Student: The target is an Alphaproteobacteria protein annotated as RNA signal recognition particle, possibly just one domain of it. Its sequence is: MPYFDFFLAPVADARRADYETFVATMQDQFIGYGATEVVDCWGDDVPEGKLTSLPLAVKLAEGETVAAGYVVWPSKAARDAGWAKMMSEENPGDMPFDGKRMIFGGFSEIKRTSA

The starting design is a 71-residue minibinder: SKNKKEVEKLLKEEEELRKYLIKKYGADEAYNRFAFQMGRPLFSYLKEKKGKYDEFDIKMLKNLIKMLRKL

Predicted complex (target, then binder):
């Protein structure tokens, strides 16, 4: 059963190019460690919200954009082993955003429909 | 074995670090930290080892501890 890691991070607009380079490196690593798909997105039309929202979830500051992405794994076991491999090896370097406000979680696929 | 004793030592060190981070930041803030959350898939992985750890597992735990110390 496919397994997903979803990520949300606040990224300074001025650091967008650095963020793009960082995620490209991370995507290669995830694929090398057994992920089947990695997608990273830059916020474009993201509602601000009042009770809750993506900006509120990451404590978005002025001059920042919400970046979102996901990693797909063939199973939870593959995901856990992939993260273990990544943790056993060198870091991709400094994150070009405030890692303290980055959030993420693991999700089991319920259903997938494709065109 | 030597690997099992080393892993158990590192797991205890990691546990104390997590307690320290919760005390330092409060549970809500500590839980939001990426390195703090990274332990979840690693512990699931280690559970499947059923005590049969290797040097790869030791290296993995040392790197996790290093990341937690940067918080």
């Amino acid at each position: 059963m496919p397994y997903f890691d979803f990520f949300l991070a606040p990224v300074a607009d001025a650091r967008r190019a650095d963020y793009e380079t960082f995620v490209a490196t991370m995507q290669d690593q995830f694929i090398g460690y057994g992920a089947t798909e990695v997608v990273d997105c830059w916020g474009d039309d993201v509602p601000e919200g009042k009770l809750t929202s993506l900006p509120l979830a990451v404590k978005l500051a002025e001059g920042e954009t919400v970046a979102a992405g996901y990693v797909v794994w063939p199973s939870k076991a593959a995901r856990d082993a992939g993260w273990a491999k990544m943790m056993s090896e060198e870091n991709p370097g400094d994150m070009p955003f405030d890692g303290k406000r980055m959030i993420f979680g693991g999700f089991s696929e319920i259903k997938r429909t494709s065109a | 074995s030597k690997n099992k004793k080393e892993v158990e030592k590192l797991l205890k060190e990691e546990e104390e670090l997590r307690k320290y981070l919760i005390k330092k930041y409060g549970a809500d803030e500590a839980y939001n930290r990426f390195a703090f959350q990274m332990g979840r898939p690693l512990f699931s992985y280690l559970k499947e080892k059923k005590g049969k750890y290797d040097e790869f597992d030791i290296k993995m735990l040392k790197n996790l501890i290093k990341m937690l110390r940067k918080l």

How does it sit on the target?

Tutor: Every structure and binding effect discussed here is a computed prediction, not a measurement. The binder docks mainly through helices 3 and 4. On helix 3, F34 and Q37 lie against target F104, M38 and L42 meet target W83, and P41, S44 and Y45 gather around target D80. Helix 4 covers target A84, M87 and S88.

Student: What does F56K do? Binder F56, on helix 4, rests against target A84, K85 and S88.

Tutor: It is predicted to stabilize the complex, so this variant becomes the parent, the best design so far and the basis for further mutations. The lysine only grazes target S88, and binder K59 loses its hydrogen bond to that residue's backbone. These contacts don't explain the gain.

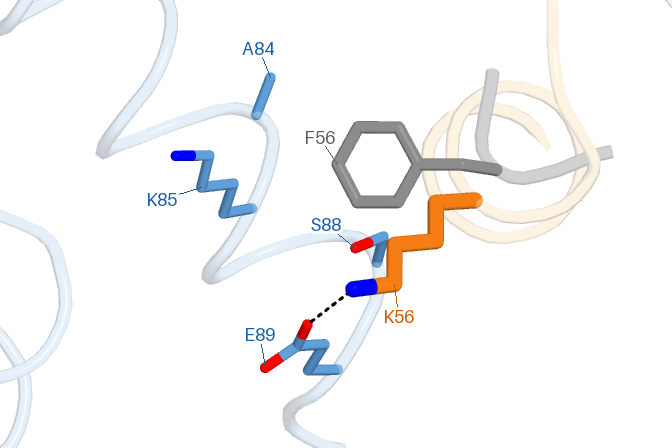
Binder F56K beside target A84, K85, S88 and E89, with the old side chain gray, the new one orange and target residues blue. The close-ups each come from a single predicted structure, whose polar contacts are dashed; only those that persist from model to model count as bonds in the text.

Student: What about Q37F/L42F on helix 3? Q37 touches target F104, and L42 sits against target W83, A84 and M87.

Tutor: The pair is expected to reduce affinity sharply, and the parent stays. The variant cannot be placed reliably on the target, so its contacts are unknown. The rigid rings may crowd the interface, but either mutation could be responsible.

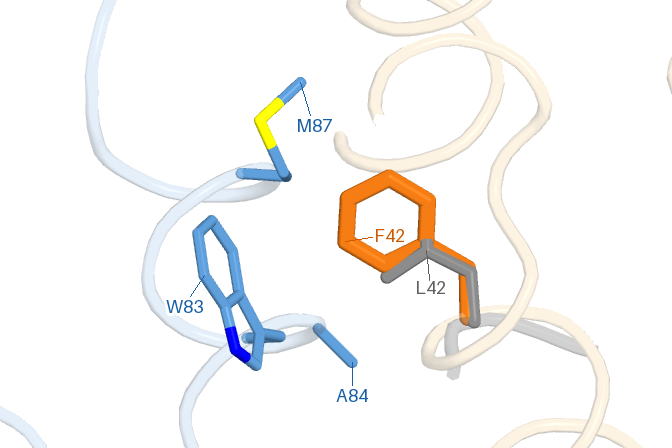
Binder L42F with target W83, A84 and M87.

Student: And L42R/K59R? That changes the same leucine along with helix 4's K59, which leans on target S88.

Tutor: This is predicted to be strongly deleterious and is dropped. No dependable binding arrangement emerges. Burying arginine's charge among nonpolar side chains is a plausible cost, though K59R may contribute.

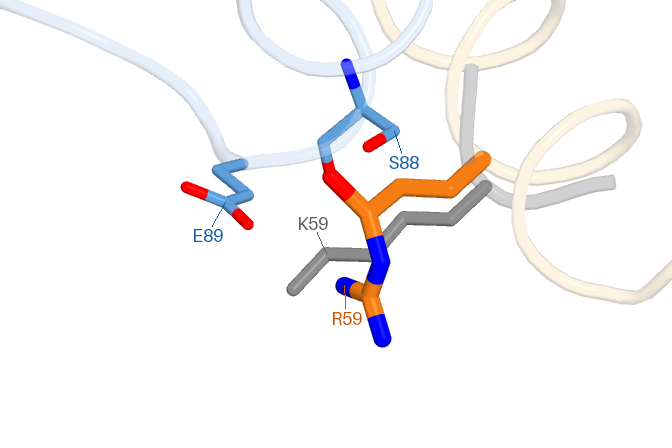
Binder K59R near target S88 and E89.

Student: How does R33N/R40K/S44R fare? R33, in a binder loop, brushes target K100. On helix 3, R40 has no lasting target contact, while S44 hydrogen-bonds to target K76 and D80.

Tutor: It is expected to enhance affinity, and all three mutations enter the parent. N33 and K40 make no persistent target contact. R44 forms a salt bridge with target D80, although it also approaches the positive K76 and R79, and binder P41 loses contact with target R79 and W83. The salt bridge may help, as may removing a positive charge near target K100, but this variant cannot separate those effects.

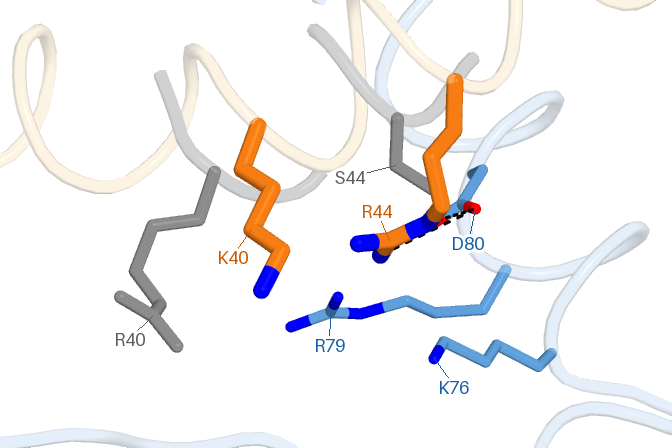
Binder S44R and R40K with target K76, R79 and D80.

Student: What happens with Q37I alone, at the glutamine lying against target F104?

Tutor: It is predicted to destabilize the complex greatly, so Q37 stays. Isoleucine still touches target F104, while binder N63 stops packing against target M87. That hardly explains so large a loss. Perhaps a side chain that branches next to the backbone fits less well than flexible, polar glutamine. An aromatic neighbor does not automatically call for a greasier partner.

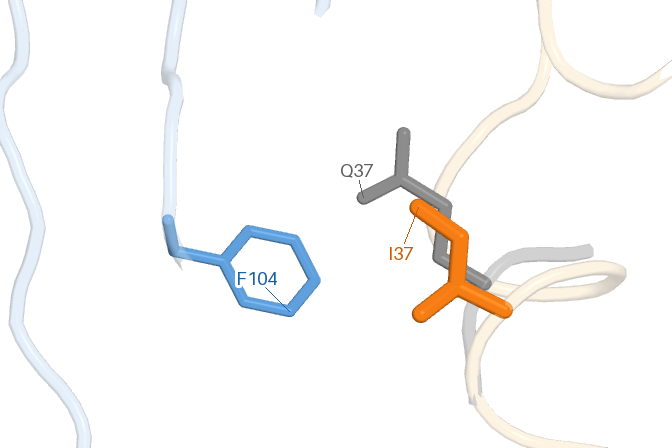
Binder Q37I beside target F104.

Student: What about F34Y/M38L on helix 3? In the parent, F34 contacts target W83, M102 and F104, and M38 contacts target W83, M87 and F104.

Tutor: These are expected to reduce affinity substantially, and neither is kept. Of those target partners, Y34 retains only F104, and L38 only W83. Tyrosine adds a hydroxyl, and leucine is shorter than methionine and branched, so the pair probably matches this nonpolar surface less closely. Their separate costs are unknown.

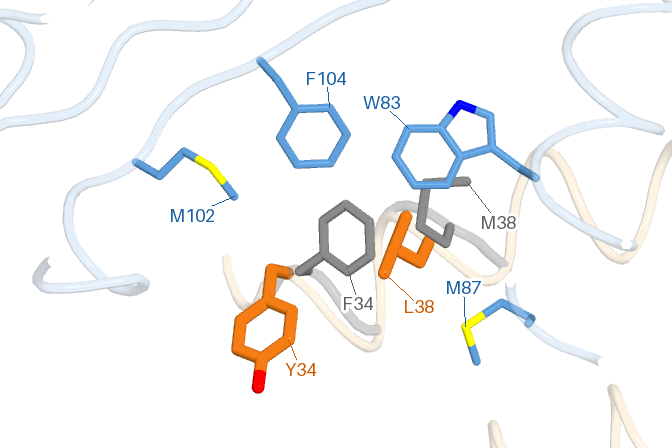
Binder F34Y and M38L with target W83, M87, M102 and F104.

Student: And F34L/R44M/K56M? F34 sits on that same patch, R44 pairs with target D80, and K56 skims target S88.

Tutor: The combination is predicted to be highly deleterious, leaving the parent unchanged. Its placement is too uncertain to read contacts from. Removing both an aromatic ring and the charge needed for a salt bridge could account for that, but no single mutation can be blamed.

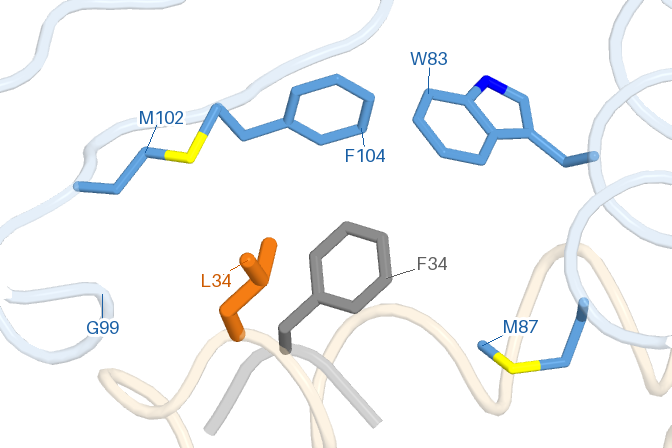
Binder F34L with target W83, M87, G99, M102 and F104.

Student: What does E29D/K59S/M60N do? E29, on helix 2, just reaches target K100. On helix 4, K59 touches target S88, and M60 lies across target A84, M87 and S88.

Tutor: It is predicted to destabilize the complex severely and is discarded. There is no trustworthy bound model. Replacing methionine with short, polar asparagine may strip away hydrophobic packing, though the other two shortened side chains could matter too.

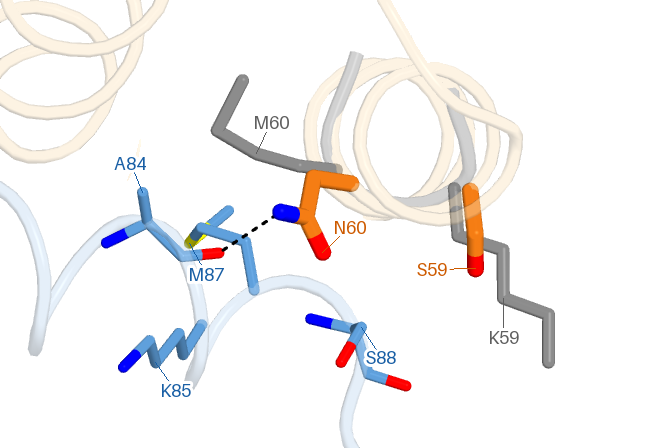
Binder M60N and K59S with target A84, K85, M87 and S88.

Student: How about L71F? That leucine ends the binder chain and has no stable contact with the target.

Tutor: It is predicted to be beneficial and joins the parent. F71 makes no regular target contact either, so the interface offers no explanation. Binder N63 again stops packing against target M87, which suggests that this loss alone was not the trouble with Q37I.

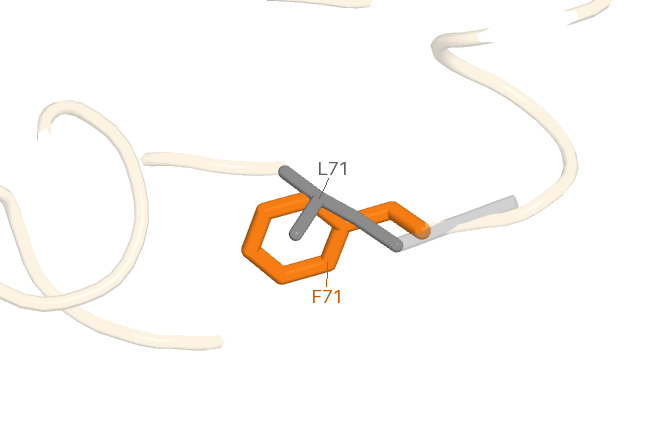
Binder L71F, with no target residue close enough to draw.

Student: What of K56N, where the binder's lysine lightly touches target S88?

Tutor: That is predicted to be neutral, and the parent keeps K56. Asparagine touches S88 just as lightly. Binder N63 gains a hydrogen bond to the target's S88 backbone, while binder K59 loses a salt bridge it makes with target E90 in the parent. The changes may offset each other.

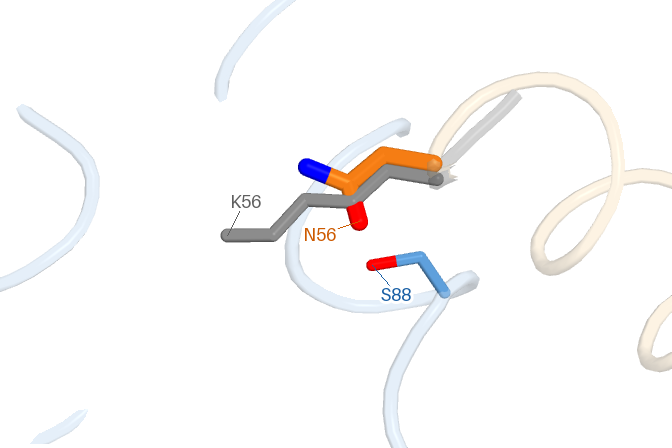
Binder K56N near target S88.

Student: And K56R, at the same lysine?

Tutor: Affinity is expected to stay about the same, so K56 remains. Arginine packs against target K85 and S88, but brings its positive charge close to that of K85, possibly canceling any benefit. This position seems to tolerate several polar side chains.

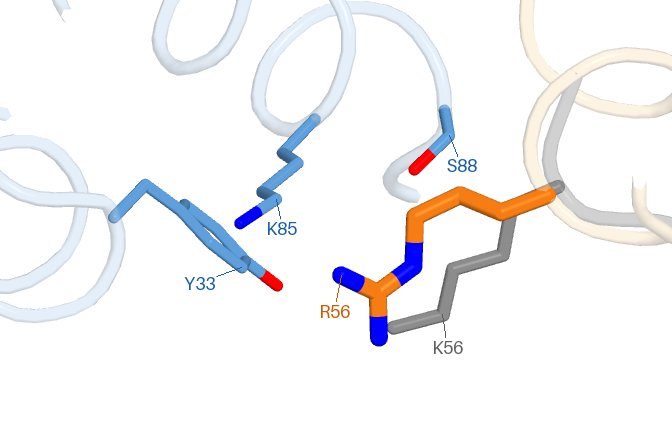
Binder K56R with target Y33, K85 and S88.

Student: What about V7I/G39R? Neither V7 on helix 1 nor G39 on helix 3 consistently touches the target.

Tutor: Together they are predicted to stabilize the complex, and both are carried forward. Neither new residue engages the target steadily, so any explanation is indirect. Arginine favors a helix more than glycine does, and isoleucine might improve the binder's own packing, but neither effect is isolated.

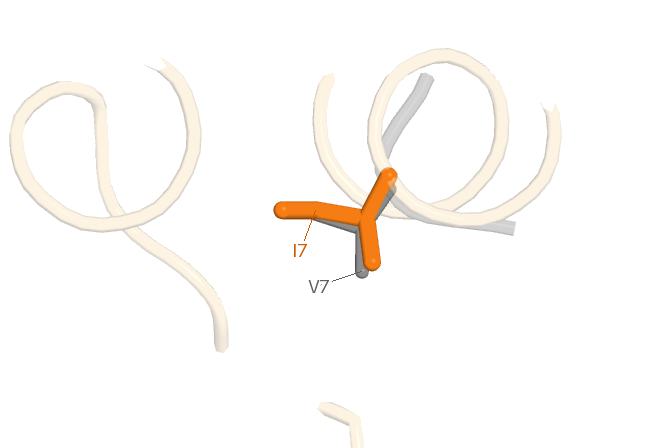
Binder V7I, with no target residue near enough to show.

Student: How does E29W fare, at the helix 2 glutamate that grazes target K100?

Tutor: It is expected to reduce affinity greatly, so E29 stays. Tryptophan finds no lasting target partner, and binder N32 loses the hydrogen bond it makes to the target's K100 backbone in the parent. Binder P41 and N63 gain packing against target D80 and M87, respectively, apparently without compensating. The added bulk or lost negative charge may unsettle the edge near K100.

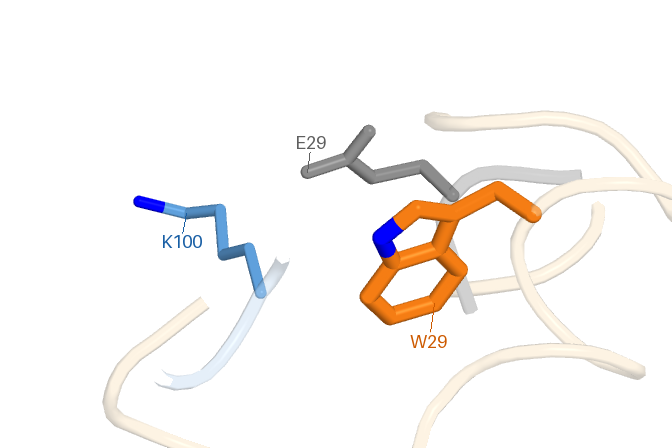
Binder E29W near target K100.

Student: And R44S/E55P? R44 lies against target K76, near R79, and forms the salt bridge with D80. E55, on helix 4, has no sustained target contact.

Tutor: This variant is predicted to be deleterious and is not adopted. Serine hydrogen-bonds to target D80, and proline makes no steady contact. Binder N63 gains packing against target M87, while binder N32 loses its bond to target K100. Losing the salt bridge is a plausible cause, but proline could also alter the helix.

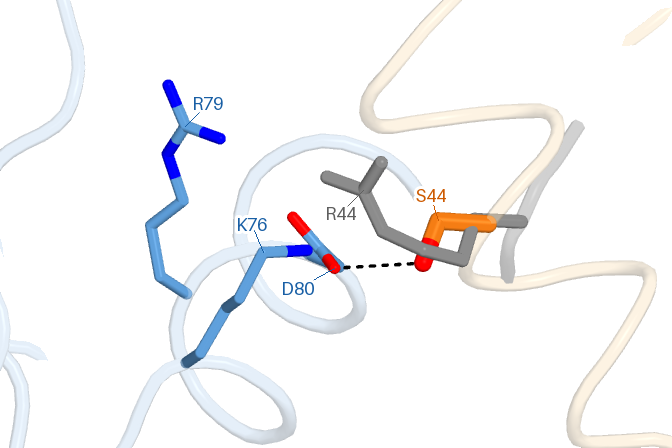
Binder R44S, from R44S/E55P, with target K76, R79 and D80.

Student: What does R44S do by itself, starting from those same arginine contacts?

Tutor: It is predicted to destabilize the complex, so the parent retains R44. Serine again hydrogen-bonds to target D80, and binder P41 gains contact with that aspartate. This isolates position 44: arginine's salt bridge and packing probably outweigh repulsion from target K76 and R79. It also supports a role for S44R in the earlier triple mutation.

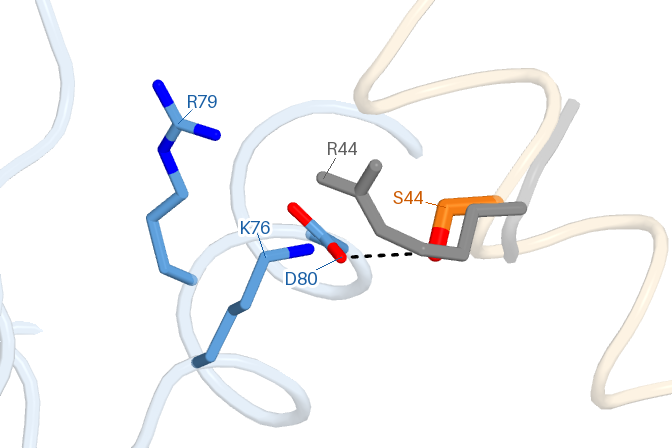
Binder R44S alone with target K76, R79 and D80.

Student: What about M38Y/K59F? M38 now touches target W83 and F104, while K59 rests on target S88 and pairs with E90.

Tutor: The pair is predicted to be strongly deleterious, and the parent stands. No reliable docking emerges. Tyrosine may be too bulky beside target W83, and phenylalanine cannot form the salt bridge, so either or both could matter.

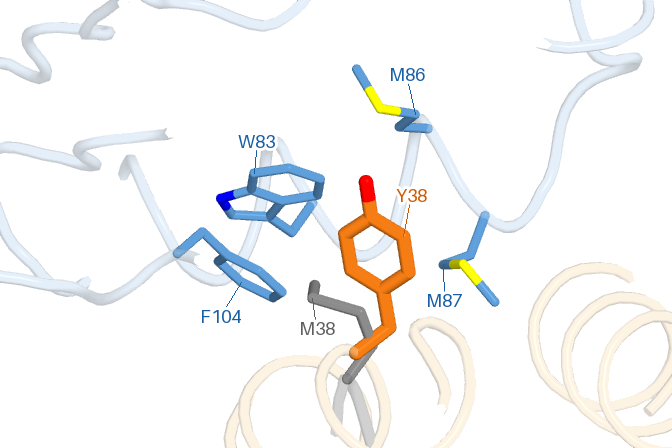
Binder M38Y with target W83, M86, M87 and F104.

Student: Which design comes out best overall?

Tutor: The one carrying V7I/R33N/G39R/R40K/S44R/F56K/L71F. Together these are expected to enhance affinity greatly over the start, and the interface is modeled with confidence. Its sequence is: SKNKKEIEKLLKEEEELRKYLIKKYGADEAYNNFAFQMRKPLFRYLKEKKGKYDEKDIKMLKNLIKMLRKF

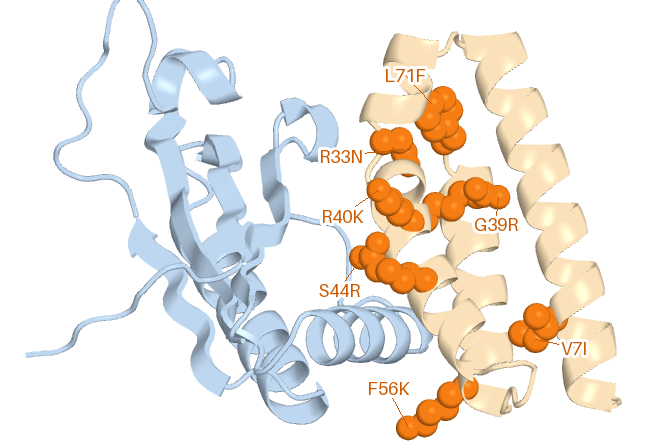
The whole final complex, with the target pale blue, the binder pale orange and side chains that differ from the start as orange spheres.

Student: So what does this target want from a binder?

Tutor: The predictions favor a closely fitted nonpolar core over target W83, A84, M87, M102 and F104. The binder supplies aromatic F34 and Y45, flexible M38, M60 and M67, and aliphatic L42 and L64. Support for keeping positions 34, 38, 42 and 60 comes from combined mutations, and for the others from contacts alone.

Around that core, they favor polar binder residues: arginine over serine at 44, facing target D80, glutamine over isoleucine at 37, and glutamate over tryptophan at 29. Binder K59 pairs with target E90, and binder N32 and N63 hydrogen-bond to the target backbone. At 56, lysine is preferred to phenylalanine, with asparagine and arginine doing about as well as lysine. Mutations outside the contact surface can also help. The predictions argue against reshaping the core, putting charged or polar groups into it, and assuming that a more hydrophobic rim will bind better.